The target is Venom protein 59.1 from Lychas mucronatus: EQECNCDKSCEPVKDCTFGTAMDKCGCCEVCAVGIGHFCGKFFNNAVCAEGLKCAKLGEGADGEALEICLRA

The starting antibody Fv, with heavy (HC) and light (LC) chains each numbered sequentially: VH: QVQLQESGPGLVKPSQTLSLTCSFSGFSLSTSEDVLGWIRQPSGKGLEWLAHIFYKDIKGYNPSLKSRLTISKDTSKNQVSLKITSVTAADTAVYFCAHSGKYLMSFEYWGQGTLVTVSS VL: DIQMTQSTSSLSASVGDRVTITCRASQSIDELLNWYQQKPGKAVKLLIYYADNLESGVPSRFSGSGSGTDYTLTISSLQQEDFATYFCQQFNLNSSTFGQGTKLEIK

Structure prediction before any mutation:
């Protein structure tokens, strides 16, 4: 069972090509990923840049949702 | 630094299986963003995507050729192979491998290509 | 199975002209479309990724636009070195299709 925990300190972000976003739990600011990049649960909870949505385009061999950032 | 090198037989007879290898360095196909694709170009013609492979053994094949194509990887050797069965003269082309590493399926690095001629 | 059509196979233009090259998909492709340049004897070069994003090192005279099924590559002021064949490419996780190419001839 996984729960959000904001007790840990955040790693500073710098040189974010596609800007920043809050992580899945809303605890830390992270570098966002851009259009066409993998995002979501199976990609380290990567968060899409502003104006993009994390959309499912397929499934991997184990049934995991494979998502990429598309225009919202 | 990404490097790609195609190798193939040069000449293959009709009905045989064409085997191509792309040897690469500067990336790993165990990461989610690295894709290796095979594209061919017959003399004087356009580019034709054949197949691609990436993370978790996710593969794609050109539907018009799918029954004849097999793409596979050997991560211990940093190689990707493409096999094309039952070749005909229509399979004569320059064969490229290409890498996408930053923007999914946007091939920023291409090999020099290897010519394969199908002839008796 | 998505088809990509570049209705113009060959195009002639002069240095300094504004040139547009079009690509039409048989169905909506959510801007998952790239543009490539190929010159005789040279490696293929990525110009534009995801419809309108300029690849690093590509001159700013190149731009892409479009949505849904209709996409364009624009060269705002054609240069001598832009003589080449231009291909669009669509993709998803399981497949990709190139357009048949548009050859740009400089006069």
């Amino acid at each position: 069972e996984q729960e959000c925990n904001c007790d840990k300190s955040c790693e500073p972000v710098k040189d974010c090509t596609f800007g920043t976003a809050m992580d899945k739990c809303g605890c830390c600011e992270v570098c966002a990923v851009g259009i066409g990049h993998f995002c979501g649960k199976f990609f380290n909870n990567a968060v899409c840049a502003e104006g993009l949505k994390c959309a499912k385009l397929g499934e991997g061999a184990d049934g995991e949702a494979l998502e990429i950032c598309l225009r919202a | 630094q990404v490097q790609l090198q195609e190798s193939g037989p040069g000449l293959v007879k009709p009905s045989q299986t064409l085997s191509l290898t792309c040897s690469f360095s500067g990336f790993s196909l165990s990461t989610s963003e690295d894709v290796l694709g095979w594209i061919r170009q017959p003399s004087g013609k356009g580019l034709e995507w054949l197949a691609h492979i990436f993370y978790k053994d996710i593969k794609g094949y050109n539907p018009s050729l799918k029954s004849r194509l097999t793409i596979s990887k050997d991560t211990s050797k940093n190689q990707v192979s493409l096999k094309i069965t039952s070749v005909t003269a229509a399979d004569t082309a320059v064969y490229f491998c290409a890498h996408s590493g930053k923007y999914l399926m946007s091939f920023e690095y291409w090999g020099q290509g290897t010519l394969v001629t199908v002839s008796s | 199975d998505i088809q990509m059509t570049q209705s113009t196979s060959s195009l002639s233009a002069s240095v300094g002209d504004r040139v547009t090259i079009t690509c039409r998909a048989s169905q909506s492709i959510d801007e998952l479309l790239n543009w490539y340049q190929q010159k005789p004897g040279k490696a293929v070069k990525l110009l534009i990724y995801y419809a309108d994003n300029l690849e690093s090192g590509v001159p700013s005279r190149f731009s892409g636009s479009g949505s849904g099924t209709d996409y364009t590559l624009t060269i705002s002021s054609l240069q001598q070195e832009d003589f080449a064949t231009y291909f669009c490419q669509q993709f998803n996780l399981n497949s990709s299709t190139f357009g048949q190419g548009t050859k740009l001839e400089i006069k």

Binding was never measured; every structure and outcome here is a computer prediction.

For the first design, with proline in place of both HC Ser32 and HC Lys102, the predicted affinity held steady. HC Pro32 still lay against target Phe43 but gave up target Phe38, while HC Pro102 made a backbone hydrogen bond to target His37, which the lysine had only grazed. Gain and loss may have cancelled. The starting sequence remained the template, meaning the best design so far.

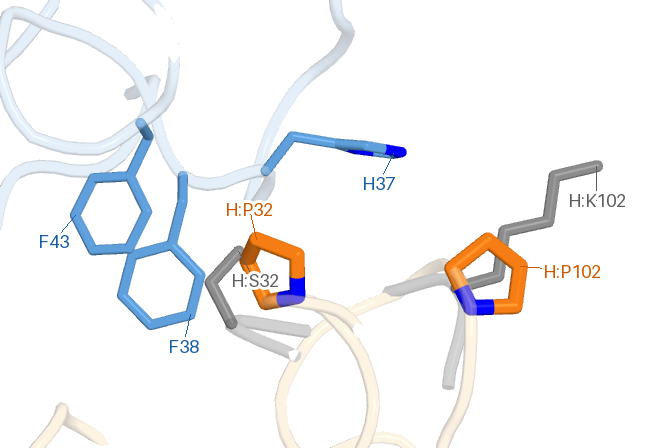
Proline in place of HC Ser32 and HC Lys102, with old side chains gray, new ones orange, and target His37, Phe38 and Phe43 blue. Only one of the repeated predictions is pictured each time, with dashes for its possible hydrogen bonds; a bond that most other predictions lack is treated as absent in the text.

Modeled next was glutamate in place of LC Asp52, and it appeared to leave binding unaffected. The aspartate had formed a salt bridge with target Arg71. Glutamate preserved the charge, but its placement was too uncertain to interpret, and it was not kept.

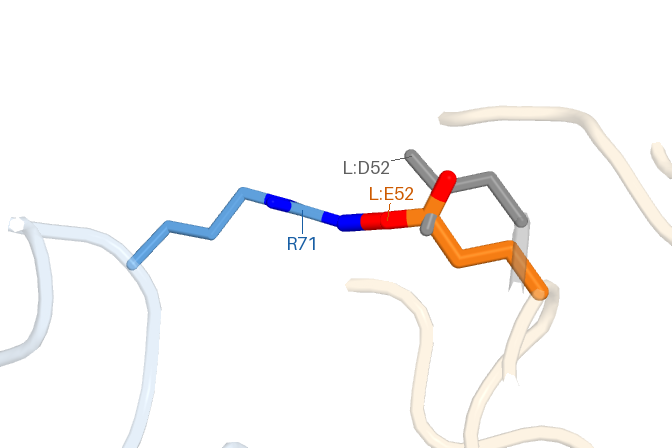
Glutamate in place of LC Asp52, with target Arg71.

Once glutamate was put in place of HC Ile58, the antibody was predicted to bind as before. The isoleucine had rested on target Gly60 and Leu66. In a shifted pose, glutamate instead met target Glu59 and hydrogen-bonded to its backbone. This looked like an even trade of nonpolar for polar contact, and the template stood.

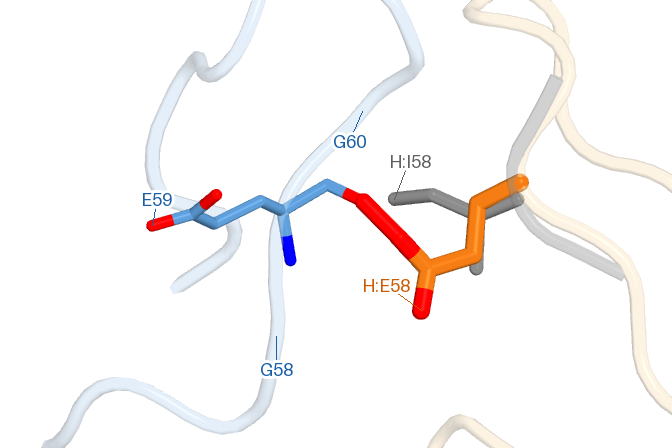
Glutamate in place of HC Ile58 near target Gly58, Glu59 and Gly60, with the old binder overlaid on the new pose.

Phenylalanine in place of HC Tyr55, aspartate in place of HC Gly101 and lysine in place of HC Tyr103 together seemed to leave computed affinity intact. The pose moved, but HC Phe55 still met target Phe43 without the hydroxyl. HC Asp101 found no lasting partner, and HC Lys103 only brushed target Gly36. None was retained.

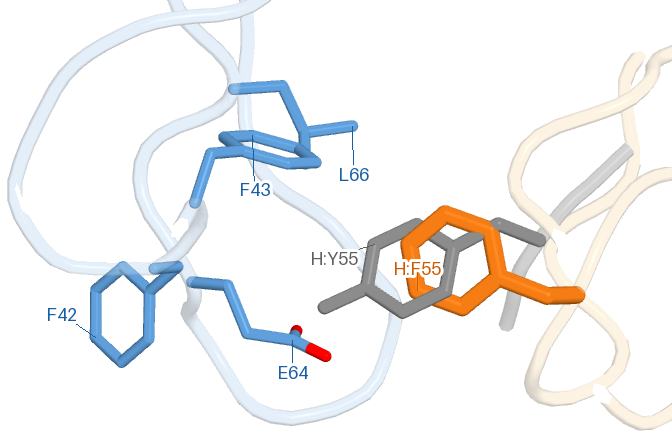
Phenylalanine in place of HC Tyr55, with target Phe42, Phe43, Glu64 and Leu66.

For the design with isoleucine in place of HC Tyr103 and alanine in place of HC Leu104, the predicted affinity improved. Where tyrosine had skimmed target His37, isoleucine settled against target Gly36 and His37. Alanine kept the leucine's contact with target Phe38, lost target Ile68, and formed a backbone-to-backbone hydrogen bond with target Gly36. Smaller side chains plausibly let the loop approach this glycine, which has no side chain in the way. Both mutations entered the template.

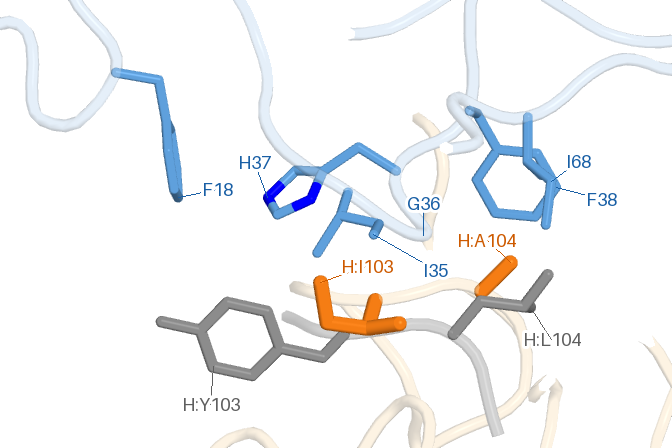
Isoleucine in place of HC Tyr103 and alanine in place of HC Leu104, near target Gly36, His37, Phe38 and Ile68.

Then came isoleucine in place of HC Tyr55 with valine in place of LC Leu93, and modeled binding appeared unaffected. HC Ile55 leaned on target Phe42 instead of hydrogen-bonding to its backbone. The shorter LC Val93 kept target Leu57 and Leu66 but no longer reached target Phe38 or Ile68. New contacts elsewhere, including HC Met105 against target Phe38, may have compensated. The template was unchanged.

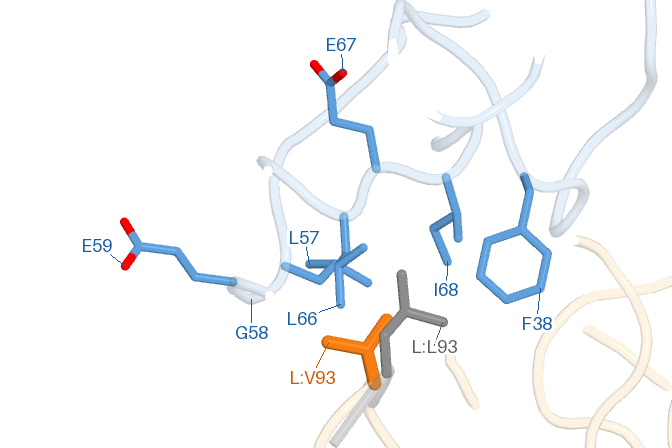
Valine in place of LC Leu93, with target residues including Phe38, Leu57, Leu66 and Ile68.

Once tyrosine was restored in place of HC Ile103, the antibody was predicted to bind more loosely. The ring touched target His37 but not Gly36, and HC Ala104 lost its backbone bond to that glycine. This single reversal suggested that isoleucine mattered in its own right, perhaps by leaving room for its neighbor's bond. Isoleucine stayed.

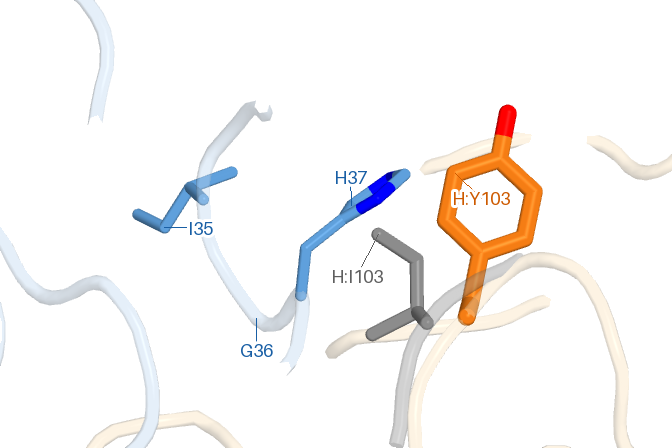
Tyrosine in place of HC Ile103, beside target Ile35, Gly36 and His37.

Tyrosine in place of LC Leu93 seemed to leave predicted affinity intact. It preserved the packing and backbone bond with target Leu57 but surrendered target Phe38, Leu66, Glu67 and Ile68. New hydrogen bonds from HC Tyr55 to the backbone of target Phe43 and Asn44 may have offset that. The template kept leucine.

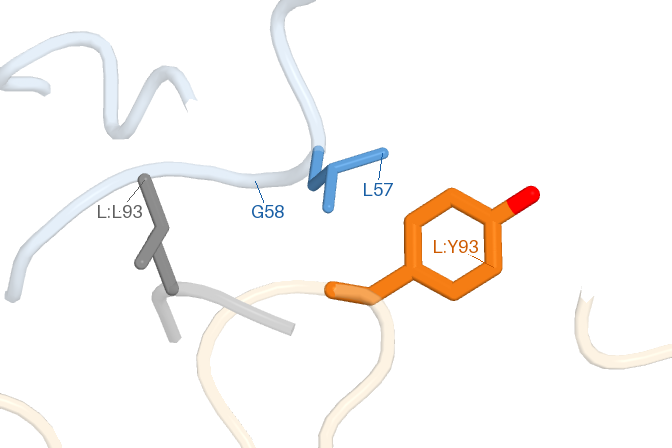
Tyrosine in place of LC Leu93 near target Leu57 and Gly58, with the old binder overlaid on the new pose.

With asparagine in place of HC Lys102, the computed affinity declined. Asparagine made a backbone hydrogen bond to target His37, which lysine had scarcely reached. Elsewhere, however, HC Val35, HC Phe54 and LC Leu32 came away from target Phe38, Phe43 and Leu57, respectively. Those hydrophobic losses may have outweighed the bond, and the mutation was dropped.

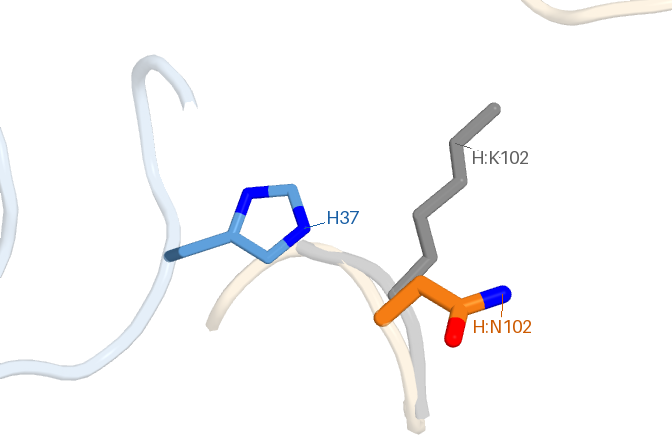
Asparagine in place of HC Lys102, beside target His37.

The next design had glutamine in place of HC Lys102, and it appeared to enhance modeled binding. Glutamine lay against target His37, and LC Tyr50 gained target Gly36 and Ile68, although HC Ile103 lost its packing and HC Tyr55 its bond to target Phe42. Uncharged, and one carbon longer than asparagine, glutamine may have had a reach that suited the histidine. It joined the template.

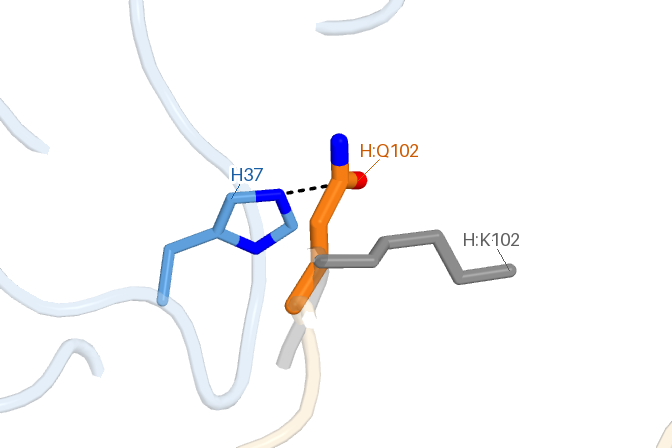
Glutamine in place of HC Lys102, beside target His37.

Once asparagine stood in place of LC Asp30, the antibody was expected to bind as before. Neither residue engaged the target consistently, which may be why removing the charge mattered little. Aspartate remained.

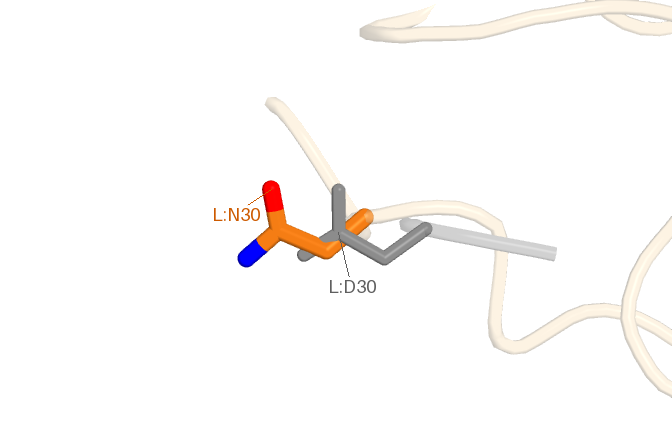
Asparagine in place of LC Asp30, with no target residue near enough to show.

Phenylalanine in place of HC Tyr55, paired with lysine in place of LC Asp30, seemed to preserve predicted affinity. HC Phe55 lost the tyrosine's steady contact with target Phe43, and LC Lys30 found no regular partner. The contacts did not clearly explain why the loss was tolerated. Neither mutation was kept.

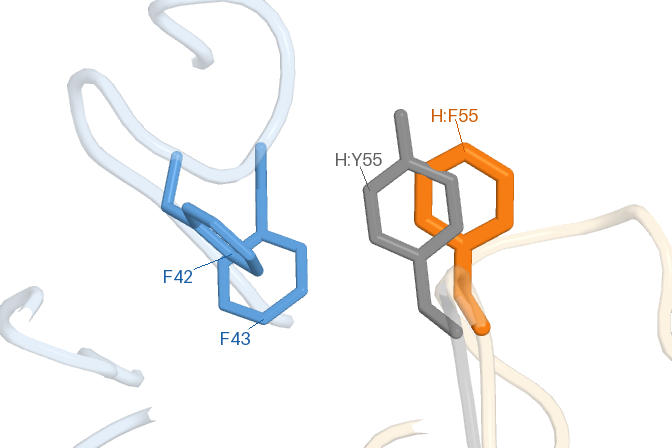
Phenylalanine in place of HC Tyr55, with target Phe42 and Phe43.

For the design with asparagine in place of HC Gln102 and lysine in place of LC Leu32, the predicted affinity fell. HC Asn102 still met target His37 and added a backbone bond with target Phe38, but HC Glu33 and HC Phe54 left that phenylalanine. LC Lys32 held target Leu57 and lost target Leu70. Either the shorter amide or a charge beside leucines could have been responsible, and both were discarded.

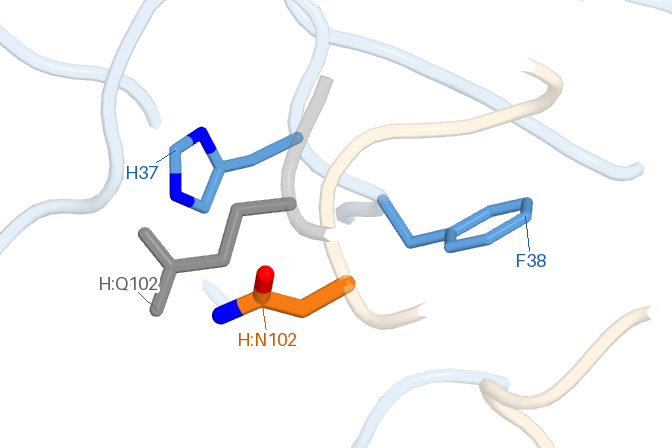
Asparagine in place of HC Gln102, with target His37 and Phe38.

Modeled together were methionine in place of HC Ile58, methionine in place of LC Asp52 and tyrosine in place of LC Asn94, and they appeared to strengthen binding. HC Met58 exchanged target Phe42 and Leu66 for target Glu59 and Gly60. LC Met52 lay against target Arg71, replacing the salt bridge. LC Tyr94, like the asparagine, touched target Gly58 and hydrogen-bonded to the backbone of target Glu59. Meanwhile HC Tyr55 gained a hydrogen bond to target Glu64, while LC Leu32 left target Leu57 and Leu70. Flexible methionines may have conformed well to these surfaces, but no mutation could be credited alone. All three entered the template.

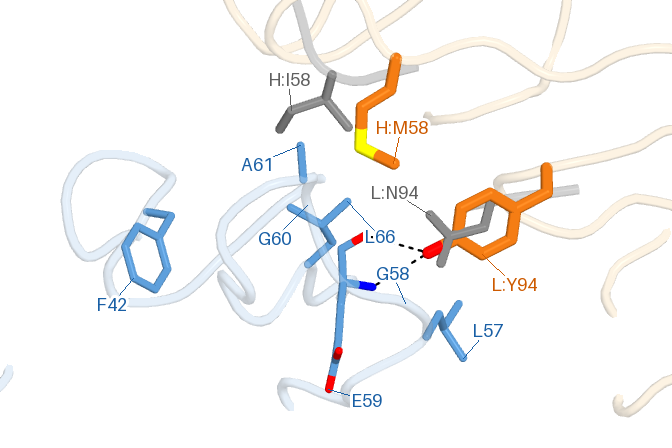
Methionine in place of HC Ile58 and tyrosine in place of LC Asn94, near target Phe42, Gly58, Glu59, Gly60 and Leu66.

Once tyrosine was put in place of HC Ile103, aspartate in place of LC Met52 and asparagine in place of LC Tyr94, the antibody was predicted to bind more loosely. HC Tyr103 met target Ile35 rather than Gly36, and LC Asp52 hardly reached target Arg71. LC Asn94 kept the bond to target Glu59 but lost target Gly58. Tyrosine at HC 103 had already been unfavorable alone, so the cost of the LC reversals remained uncertain. The template stood.

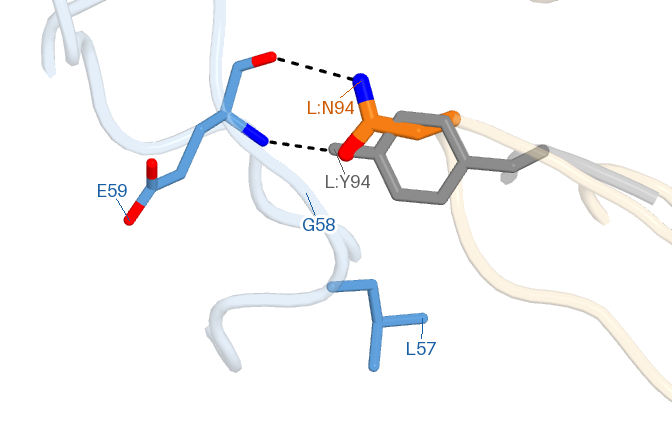
Asparagine in place of LC Tyr94, with target Leu57, Gly58 and Glu59.

The best design overall carried HC Met58, Gln102, Ile103 and Ala104, with LC Met52 and Tyr94. It was predicted to be far better than the start, with moderate confidence in its interface.

Its sequence: VH: QVQLQESGPGLVKPSQTLSLTCSFSGFSLSTSEDVLGWIRQPSGKGLEWLAHIFYKDMKGYNPSLKSRLTISKDTSKNQVSLKITSVTAADTAVYFCAHSGQIAMSFEYWGQGTLVTVSS VL: DIQMTQSTSSLSASVGDRVTITCRASQSIDELLNWYQQKPGKAVKLLIYYAMNLESGVPSRFSGSGSGTDYTLTISSLQQEDFATYFCQQFNLYSSTFGQGTKLEIK

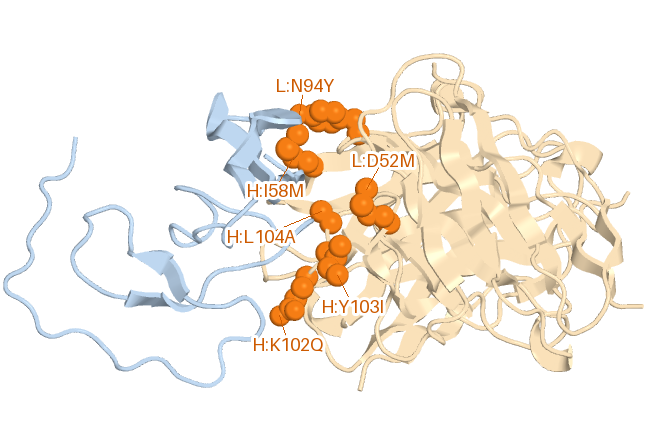
The final complex, with the target pale blue, the binder pale orange and side chains changed from the start as orange spheres.

So what did this target want? The predictions chiefly favored a close fit around target Gly36, His37 and Phe38: glutamine at HC 102, branched aliphatic isoleucine at HC 103, and a small alanine at HC 104 bonding through its backbone.

Around that core, they favored aromatic LC Tyr50 and aliphatic LC Leu93 on the hydrophobic surface near target Ile68, and HC Tyr55 against target Phe43, although the latter two tolerated substitution. Charged HC Lys56 and LC Glu31 paired with target Glu64 and Arg71, respectively. Methionines at HC 58 and LC 52 with tyrosine at LC 94 were favored as a set.

The predictions argued against tyrosine at HC 103, asparagine at HC 102 and, less certainly, lysine at LC 32, and they showed no benefit from changing the charge at LC 30.